Mutating an antibody Fv against Protein MIX23

Target, Protein MIX23: MDLTQRVECADFQLFQANLKVMRDIDDKIINTLNSKLPTNFSRNDVNPSTTCKELFTELSSTYAHREKVIKGCITLSANRIKLLAGEKDADPDNASILKDLRKEQTKLRMLQSELGVEEVVKERSLKVFQERCRAYYKP

Starting Fv, with the heavy (HC) and light (LC) chains each numbered sequentially: VH: QITLKESGPTLVKPTQTLTLTCTFSYFSFSGLRRAMSWIRQPPGKALEWLASILTDDTKYNNPSLKSRLTVTKDTSKNQVVLTMTNMDPVDTATYYCARGRILYLYRYFLDVWGQGTLVTVSS VL: DIQMTQSPSSLSTSVGDRVTITCRASQGISDYLAWYQQKPGKAPKLLIYAADLLESGVASRFSGSGSGTDFTFTISSLQPEDVATYFCQQGYSEPLTFGQGTKLEIK

A model of the two together, with the target as the first chain:
Amino acid sequence: MDLTQRVECADFQLFQANLKVMRDIDDKIINTLNSKLPTNFSRNDVNPSTTCKELFTELSSTYAHREKVIKGCITLSANRIKLLAGEKDADPDNASILKDLRKEQTKLRMLQSELGVEEVVKERSLKVFQERCRAYYKP
Amino acid sequence: QITLKESGPTLVKPTQTLTLTCTFSYFSFSGLRRAMSWIRQPPGKALEWLASILTDDTKYNNPSLKSRLTVTKDTSKNQVVLTMTNMDPVDTATYYCARGRILYLYRYFLDVWGQGTLVTVSS
Amino acid sequence: DIQMTQSPSSLSTSVGDRVTITCRASQGISDYLAWYQQKPGKAPKLLIYAADLLESGVASRFSGSGSGTDFTFTISSLQPEDVATYFCQQGYSEPLTFGQGTKLEIK
């Protein structure tokens, strides 16, 4: 685990804001899918099969990356909880350790909730993709 | 299936302006957020990024070449054009156009490349 | 500018061997690192994006790992068709910068 990832996961409000920006791509893909898919007879014009393949590639890449980022922060948080629990056992009267432990446990629960949101977003987007693209591209 | 093709002169004299055109097929540069980039590779040397243009017309130039580079697009012709002024023999390289897929803001990876065109600068 | 330092510059190994190439960024780039394969006379081909995600259609023997400044590219079992030069590239900030490459040969 590198120092950069520890910093990015430490501020949960900033992490949630960044995650919202990353999820904006899904909304743009859904908007494109709900629009009329291009049809054309020119050699250089985009067709529905190529458009659907590109949209699936974008959806797949975006989900893979977001899932990795969230799971990475979950792992960092879980490891920190283990460390703090050990420090609490060694110094049970330290109020600072107890405060940090409770804060980190809350953060872990919120991160796990964000992973559940990802599954809902993925299911919604893939359903729209299948409805609009089944005639043109099957991954 | 998605293809990019570089076209333009293969021999240029010192001080002349190089104009390269990237023609792309089988995708639209007006839908999903993408970047089109120009990269060069001098013989036996590392790749060097030159410039990018995004679907929203945002443009970035390599600061080391700043005033020499202009990048434009014409989405109706499926083309992106690089202009590089005051060519010098050190600019001899294979020039590629490449498409960028954007993961977060302006952070991207080059998922489709053209075949490249060798441009030689000599008297 | 973010410098990308790649190691080794060349590598000769046997079919079936595990190949490891490293790339170091001069500052933290999170996971915005790509690996490319370039065969002689050909354009680069994207293999790995976001440090460890496999591009569609790329063989599973290729993998990447790392985050921040230190990144590793691995071929689990070298095949004859894997003879090429391999580059890393940071996609974190402009200017986009590339490693100097690792020439991989079979011997």

All structures and changes in binding described here were predicted, not measured.

1. When HC Tyr26 to Gly went into the starting Fv, the first template, predicted affinity fell. This CDR-H1 tyrosine had only grazed target Arg43, Asn44, Val46 and Thr50, yet the mutant could not be placed reliably on the target. Such light contacts hardly explained the drop. Glycine has no side chain and gives the backbone extra freedom, so it may have loosened the loop. The template kept Tyr26.

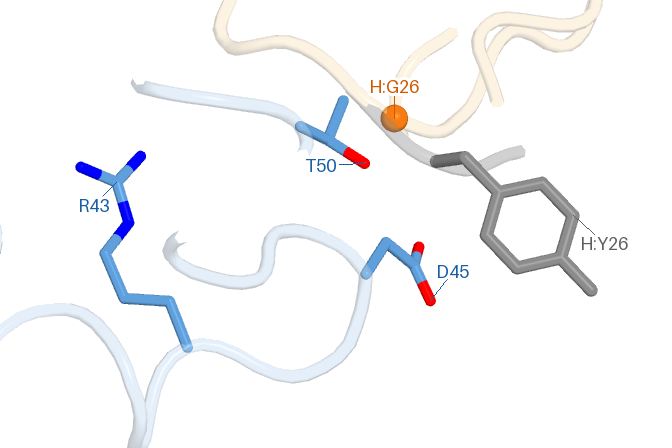
HC Tyr26 to Gly beside target Arg43, Asp45 and Thr50, with the old side chain gray, the new residue orange and the target residues blue. These views use one predicted model apiece and draw its polar contacts as dashes; the description keeps to bonds found in a majority of the models.

2. With LC Asp31 to Arg in place, the Fv was predicted to bind far worse. The CDR-L1 aspartate had hydrogen-bonded to target His65 and formed a salt bridge with target Lys68, while the mutant had no dependable binding mode. Reversing the charge put a long, positive side chain beside that lysine, probably turning attraction into repulsion. The mutation was dropped.

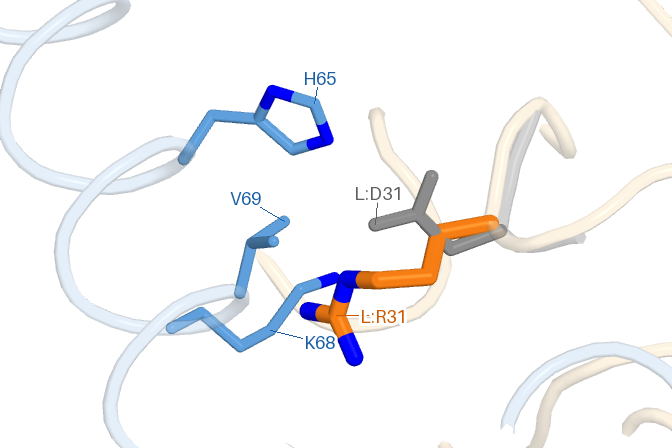
LC Asp31 to Arg, laid onto the template's pose, with target His65, Lys68 and Val69.

3. The double mutant HC Leu32 to Asn plus LC Asp52 to Tyr bound far worse in the prediction, and no trustworthy complex emerged. In the template, Leu32 in CDR-H1 had rested against target Leu55 and Glu58, and Asp52 in CDR-L2 had made a salt bridge with target Lys68. One mutation made a hydrophobic side chain polar, and the other replaced a negative charge with a bulky ring. Either or both could have done the damage, and neither was kept.

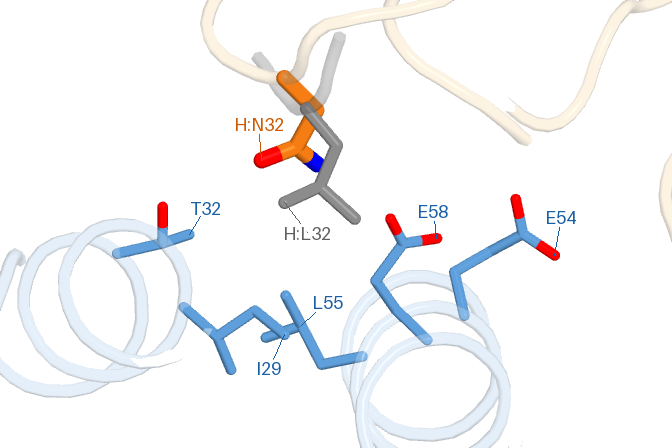
HC Leu32 to Asn, laid onto the template's pose, with target Ile29, Thr32, Glu54, Leu55 and Glu58.

4. Swapping HC Arg101 to Leu left a weaker predicted binder. This CDR-H3 arginine had hydrogen-bonded to target Ser61, a helix residue, and the mutant's position on the target was uncertain. Leucine is shorter and its side chain cannot donate a hydrogen bond, so the site probably needed arginine's reach and polar tip. Losing a positive charge near target Glu58 may also have mattered. Arg101 stayed.

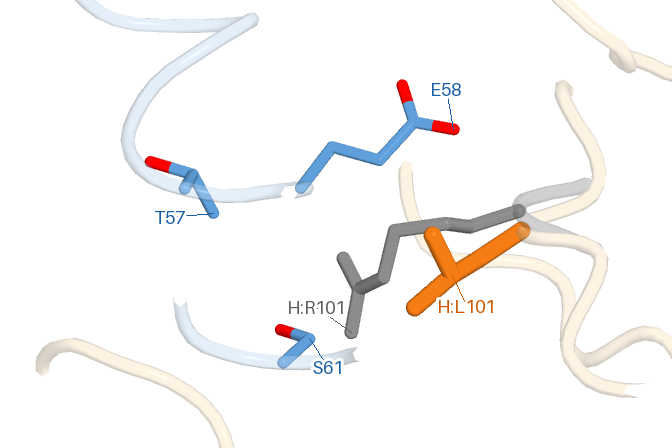
HC Arg101 to Leu near target Thr57, Glu58 and Ser61.

5. When HC Tyr26 to Asn was introduced, predicted affinity held about level. Like the tyrosine, the asparagine only brushed the target, here at Asp45, Val46 and Thr50, and framework HC Ile2 picked up a contact with target Thr50. Read alongside the glycine mutant, this suggested that the ring was dispensable and that glycine's cost came from backbone flexibility. The template was unchanged.

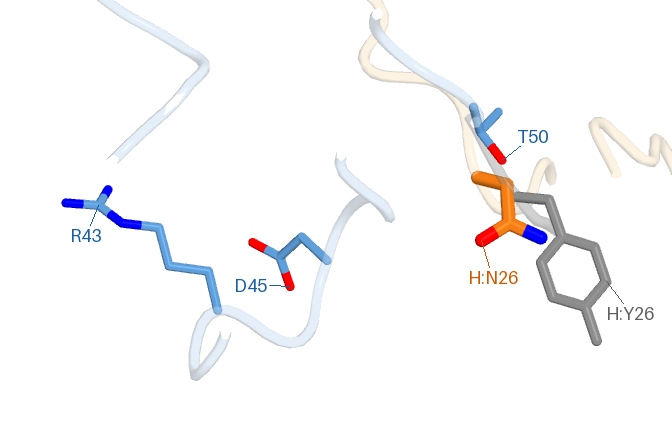
HC Tyr26 to Asn near target Arg43, Asp45 and Thr50.

6. With HC Leu103 to Phe in place, the Fv was expected to bind better. The CDR-H3 leucine had packed against target His65, and phenylalanine kept that contact while also reaching target Ser61, one helical turn away. A broad, flat ring likely covered this face of the helix more fully, and aromatic rings often pair well with histidine. This mutant became the template.

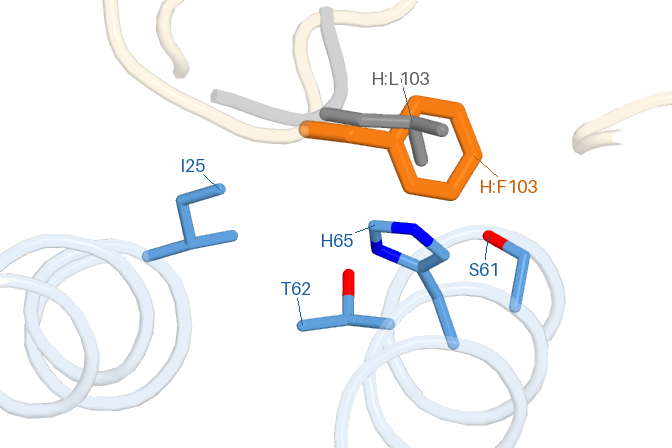
HC Leu103 to Phe among target Ile25, Ser61, Thr62 and His65.

7. The LC Tyr32 to Ser mutant was computed to bind far worse. The CDR-L1 tyrosine had lain against target His65, the same residue that HC Phe103 touched, and without it the Fv found no convincing fit. Serine retains a hydroxyl but has none of the ring's surface, so it probably left a gap beside the histidine. Tyr32 was retained.

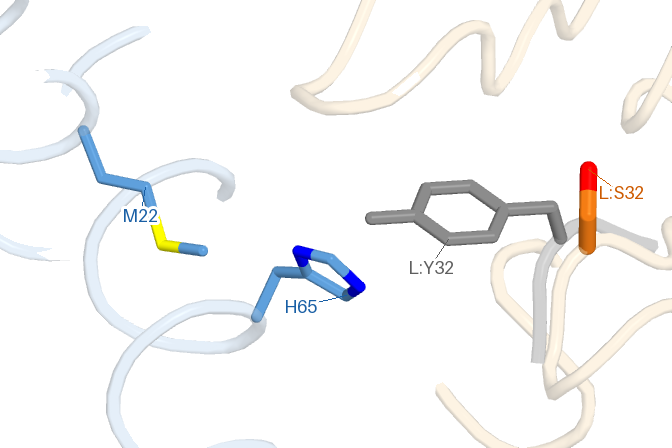
LC Tyr32 to Ser with target Met22 and His65.

8. Swapping in HC Ile102 to Val and LC Gly91 to Ser left an about equally good binder, as modelled. Ile102 in CDR-H3 had only skimmed target Ile25, and valine stayed at the fringe of target Ile25 and Glu58. Position 91 in CDR-L3 made no consistent target contact as either glycine or serine. These small changes outside the main contacts seemed tolerated, at least together, and neither was carried forward.

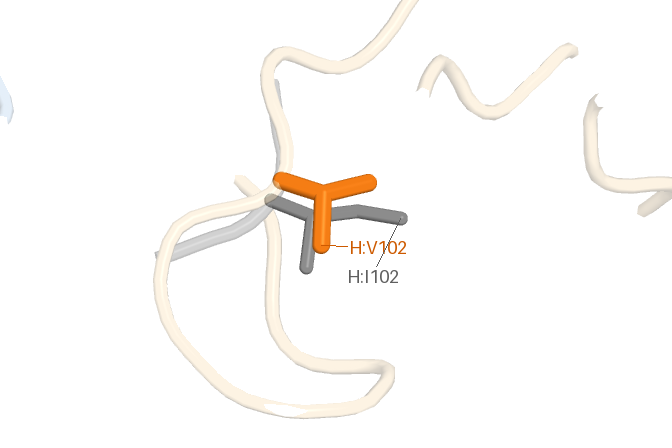
HC Ile102 to Val, with no target residue close enough to be drawn.

9. When HC Arg34 to Tyr went in, predicted affinity fell sharply. This CDR-H1 arginine had formed salt bridges with target Glu54 and Glu58, which lie on successive helical turns, whereas the mutant gave no reliable complex. Tyrosine is large and can hydrogen-bond, but it is neutral, so the likely cause was the loss of a positive partner for this acidic patch. The template kept Arg34.

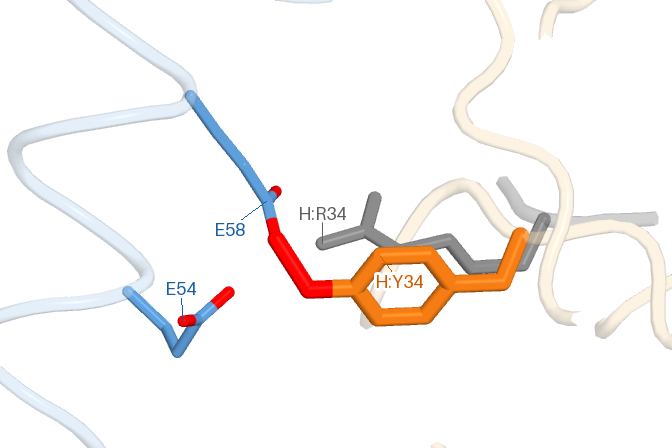
HC Arg34 to Tyr with target Glu54 and Glu58.

10. With HC Phe103 to Ile in place, the Fv was predicted to bind worse. Phenylalanine had spanned target Ser61 and His65, but isoleucine touched only His65, much as the original leucine had. Hydrophobicity alone apparently was not enough here, since neither branched aliphatic side chain matched the ring's coverage. Phe103 stayed.

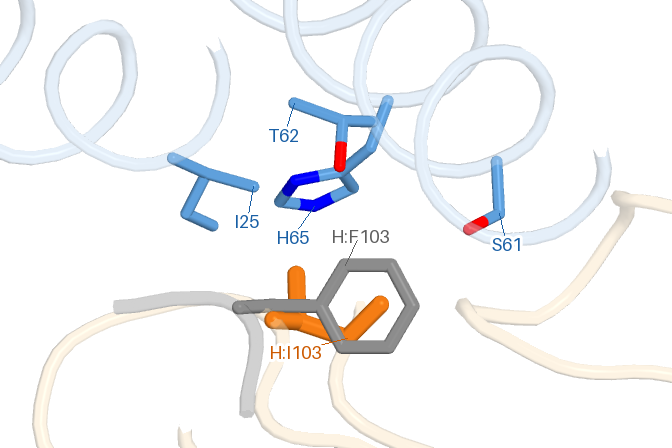
HC Phe103 to Ile among target Ile25, Ser61, Thr62 and His65.

11. The mutant combining HC Gly31 to Leu and HC Leu32 to Phe bound better in the prediction. Gly31 had scarcely reached target Lys28, whereas the new leucine packed against target Thr32 and Asn40. Its CDR-H1 neighbour Leu32 had touched target Lys28, Ile29 and Leu55 in this template, and the phenylalanine settled against target Thr51, Glu54 and Leu55. Elsewhere, HC Arg101 gained a contact with target Thr57, and LC Ser67 a hydrogen bond to target Gln5. The larger side chains probably buried more surface, though neither mutation could be credited alone. Both went into the template.

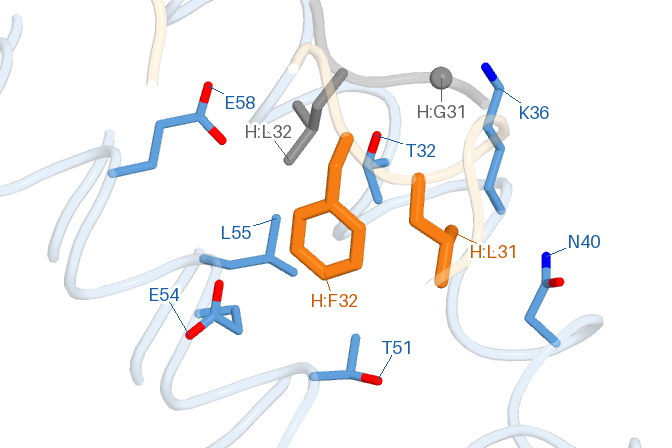
HC Gly31 to Leu and HC Leu32 to Phe with target Thr32, Lys36, Asn40, Thr51, Glu54, Leu55 and Glu58.

12. Swapping in HC Arg101 to Tyr and HC Leu105 to Arg, both in CDR-H3, left a much weaker predicted binder with no well-defined placement. Arg101 had run along target Thr57 and Glu58 and hydrogen-bonded to target Ser61, while Leu105 had sat against target Val21. The mutant thus removed a positive charge near an acid and added one at a hydrophobic contact. The earlier leucine mutant made the loss of Arg101 a plausible contributor, but the share due to position 105 remained unknown. Both mutations were discarded.

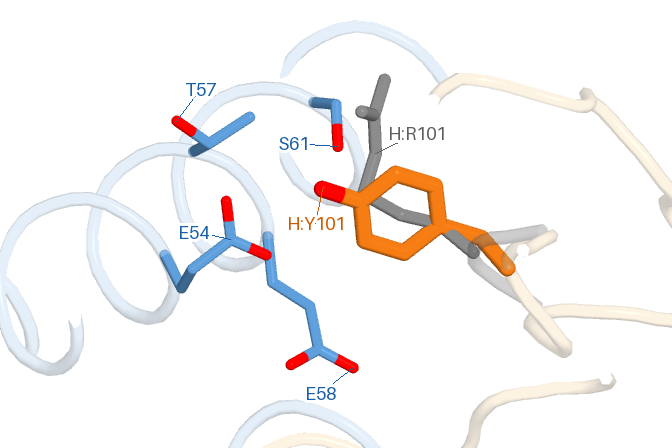
HC Arg101 to Tyr, laid onto the template's pose, with target Glu54, Thr57, Glu58 and Ser61.

13. When HC Phe103 to Tyr was introduced, modelled affinity fell. In this template phenylalanine had contacted target Ser61, Thr62 and His65, and tyrosine kept only His65. The effects spread, as HC Leu31 lost target Asn40, LC Tyr32 lost target His65, and LC Ser67 lost its hydrogen bond to target Gln5. The added hydroxyl may have been too bulky or too polar for the site, shifting the ring and the surrounding interface. Phe103 was retained.

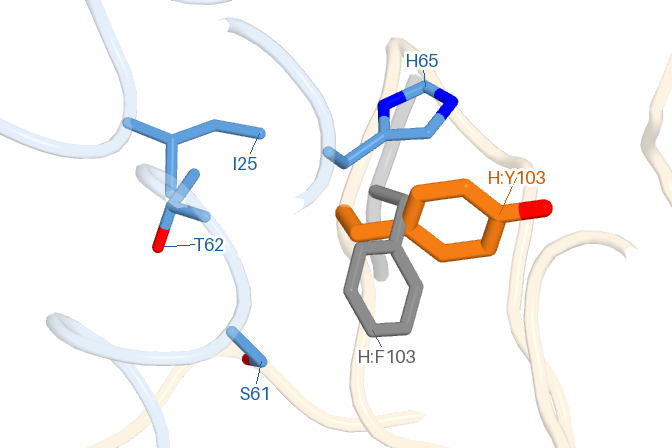
HC Phe103 to Tyr among target Ile25, Ser61, Thr62 and His65.

14. With HC Ser28 to Asp in place, the Fv was expected to bind better. The CDR-H1 serine had made no lasting contact, whereas aspartate lay against Arg43 in a target loop. The opposite charges may have helped, although no salt bridge was seen. HC Tyr26 also gained a backbone hydrogen bond to target Asp45, HC Phe27 met target Glu54, and HC Leu31 traded target Asn40 for Phe41, while LC Ser67 lost its bond to target Gln5. Part of the gain may therefore have come from a reseating of CDR-H1. The mutation was kept.

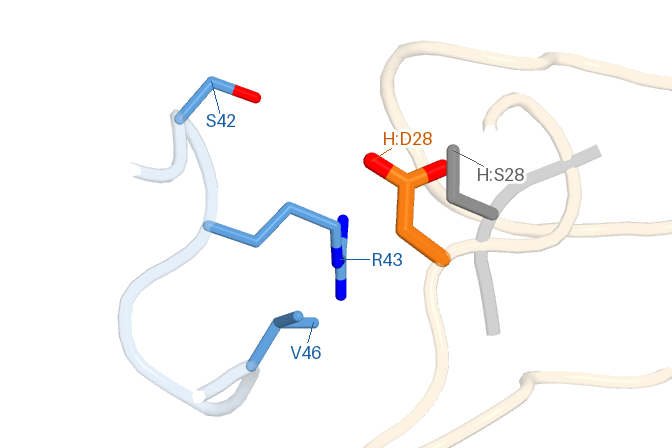
HC Ser28 to Asp with target Ser42, Arg43 and Val46.

The best design overall was mutant 14, which was predicted to bind far better than the starting Fv and had a confidently modelled interface. It carried HC Ser28 to Asp, Gly31 to Leu, Leu32 to Phe and Leu103 to Phe, with the LC unchanged.

Final sequence: VH: QITLKESGPTLVKPTQTLTLTCTFSYFDFSLFRRAMSWIRQPPGKALEWLASILTDDTKYNNPSLKSRLTVTKDTSKNQVVLTMTNMDPVDTATYYCARGRIFYLYRYFLDVWGQGTLVTVSS VL: DIQMTQSPSSLSTSVGDRVTITCRASQGISDYLAWYQQKPGKAPKLLIYAADLLESGVASRFSGSGSGTDFTFTISSLQPEDVATYFCQQGYSEPLTFGQGTKLEIK

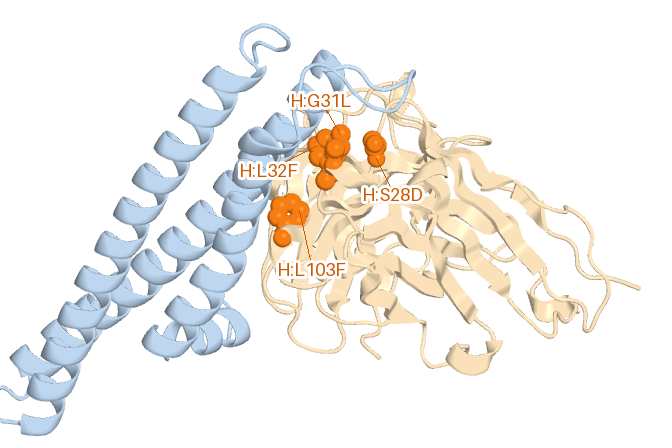
The whole final complex, with the target pale blue, the Fv pale orange and the side chains that differ from the start as orange spheres.

For a MIX23 binder, the predictions favored matching the charges along the target's helical stretch from Glu54 to Lys68. At the acidic end, that meant arginine at HC 34 for target Glu54 and Glu58, and at HC 101 for target Glu58 and Ser61. HC Arg99 also paired with target Glu54 but was never varied. At the basic end, it meant aspartates facing target Lys68, at LC 31 and probably at LC 52, which was changed only in a double mutant.

Between those ends, the predictions favored aromatic rings around target His65, namely tyrosine at LC 32 and phenylalanine at HC 103. In CDR-H1 they favored aspartate at HC 28 beside target Arg43 and the hydrophobic pair HC Leu31 and Phe32. HC Tyr104 and Leu105 covered the patch around target Val21, though neither was tested alone.

The changes to avoid, by the same predictions, were a positive charge at LC 31, neutral replacements for HC Arg34 or Arg101, a small side chain at LC 32, glycine at HC 26, and an aliphatic side chain or an added hydroxyl at HC 103.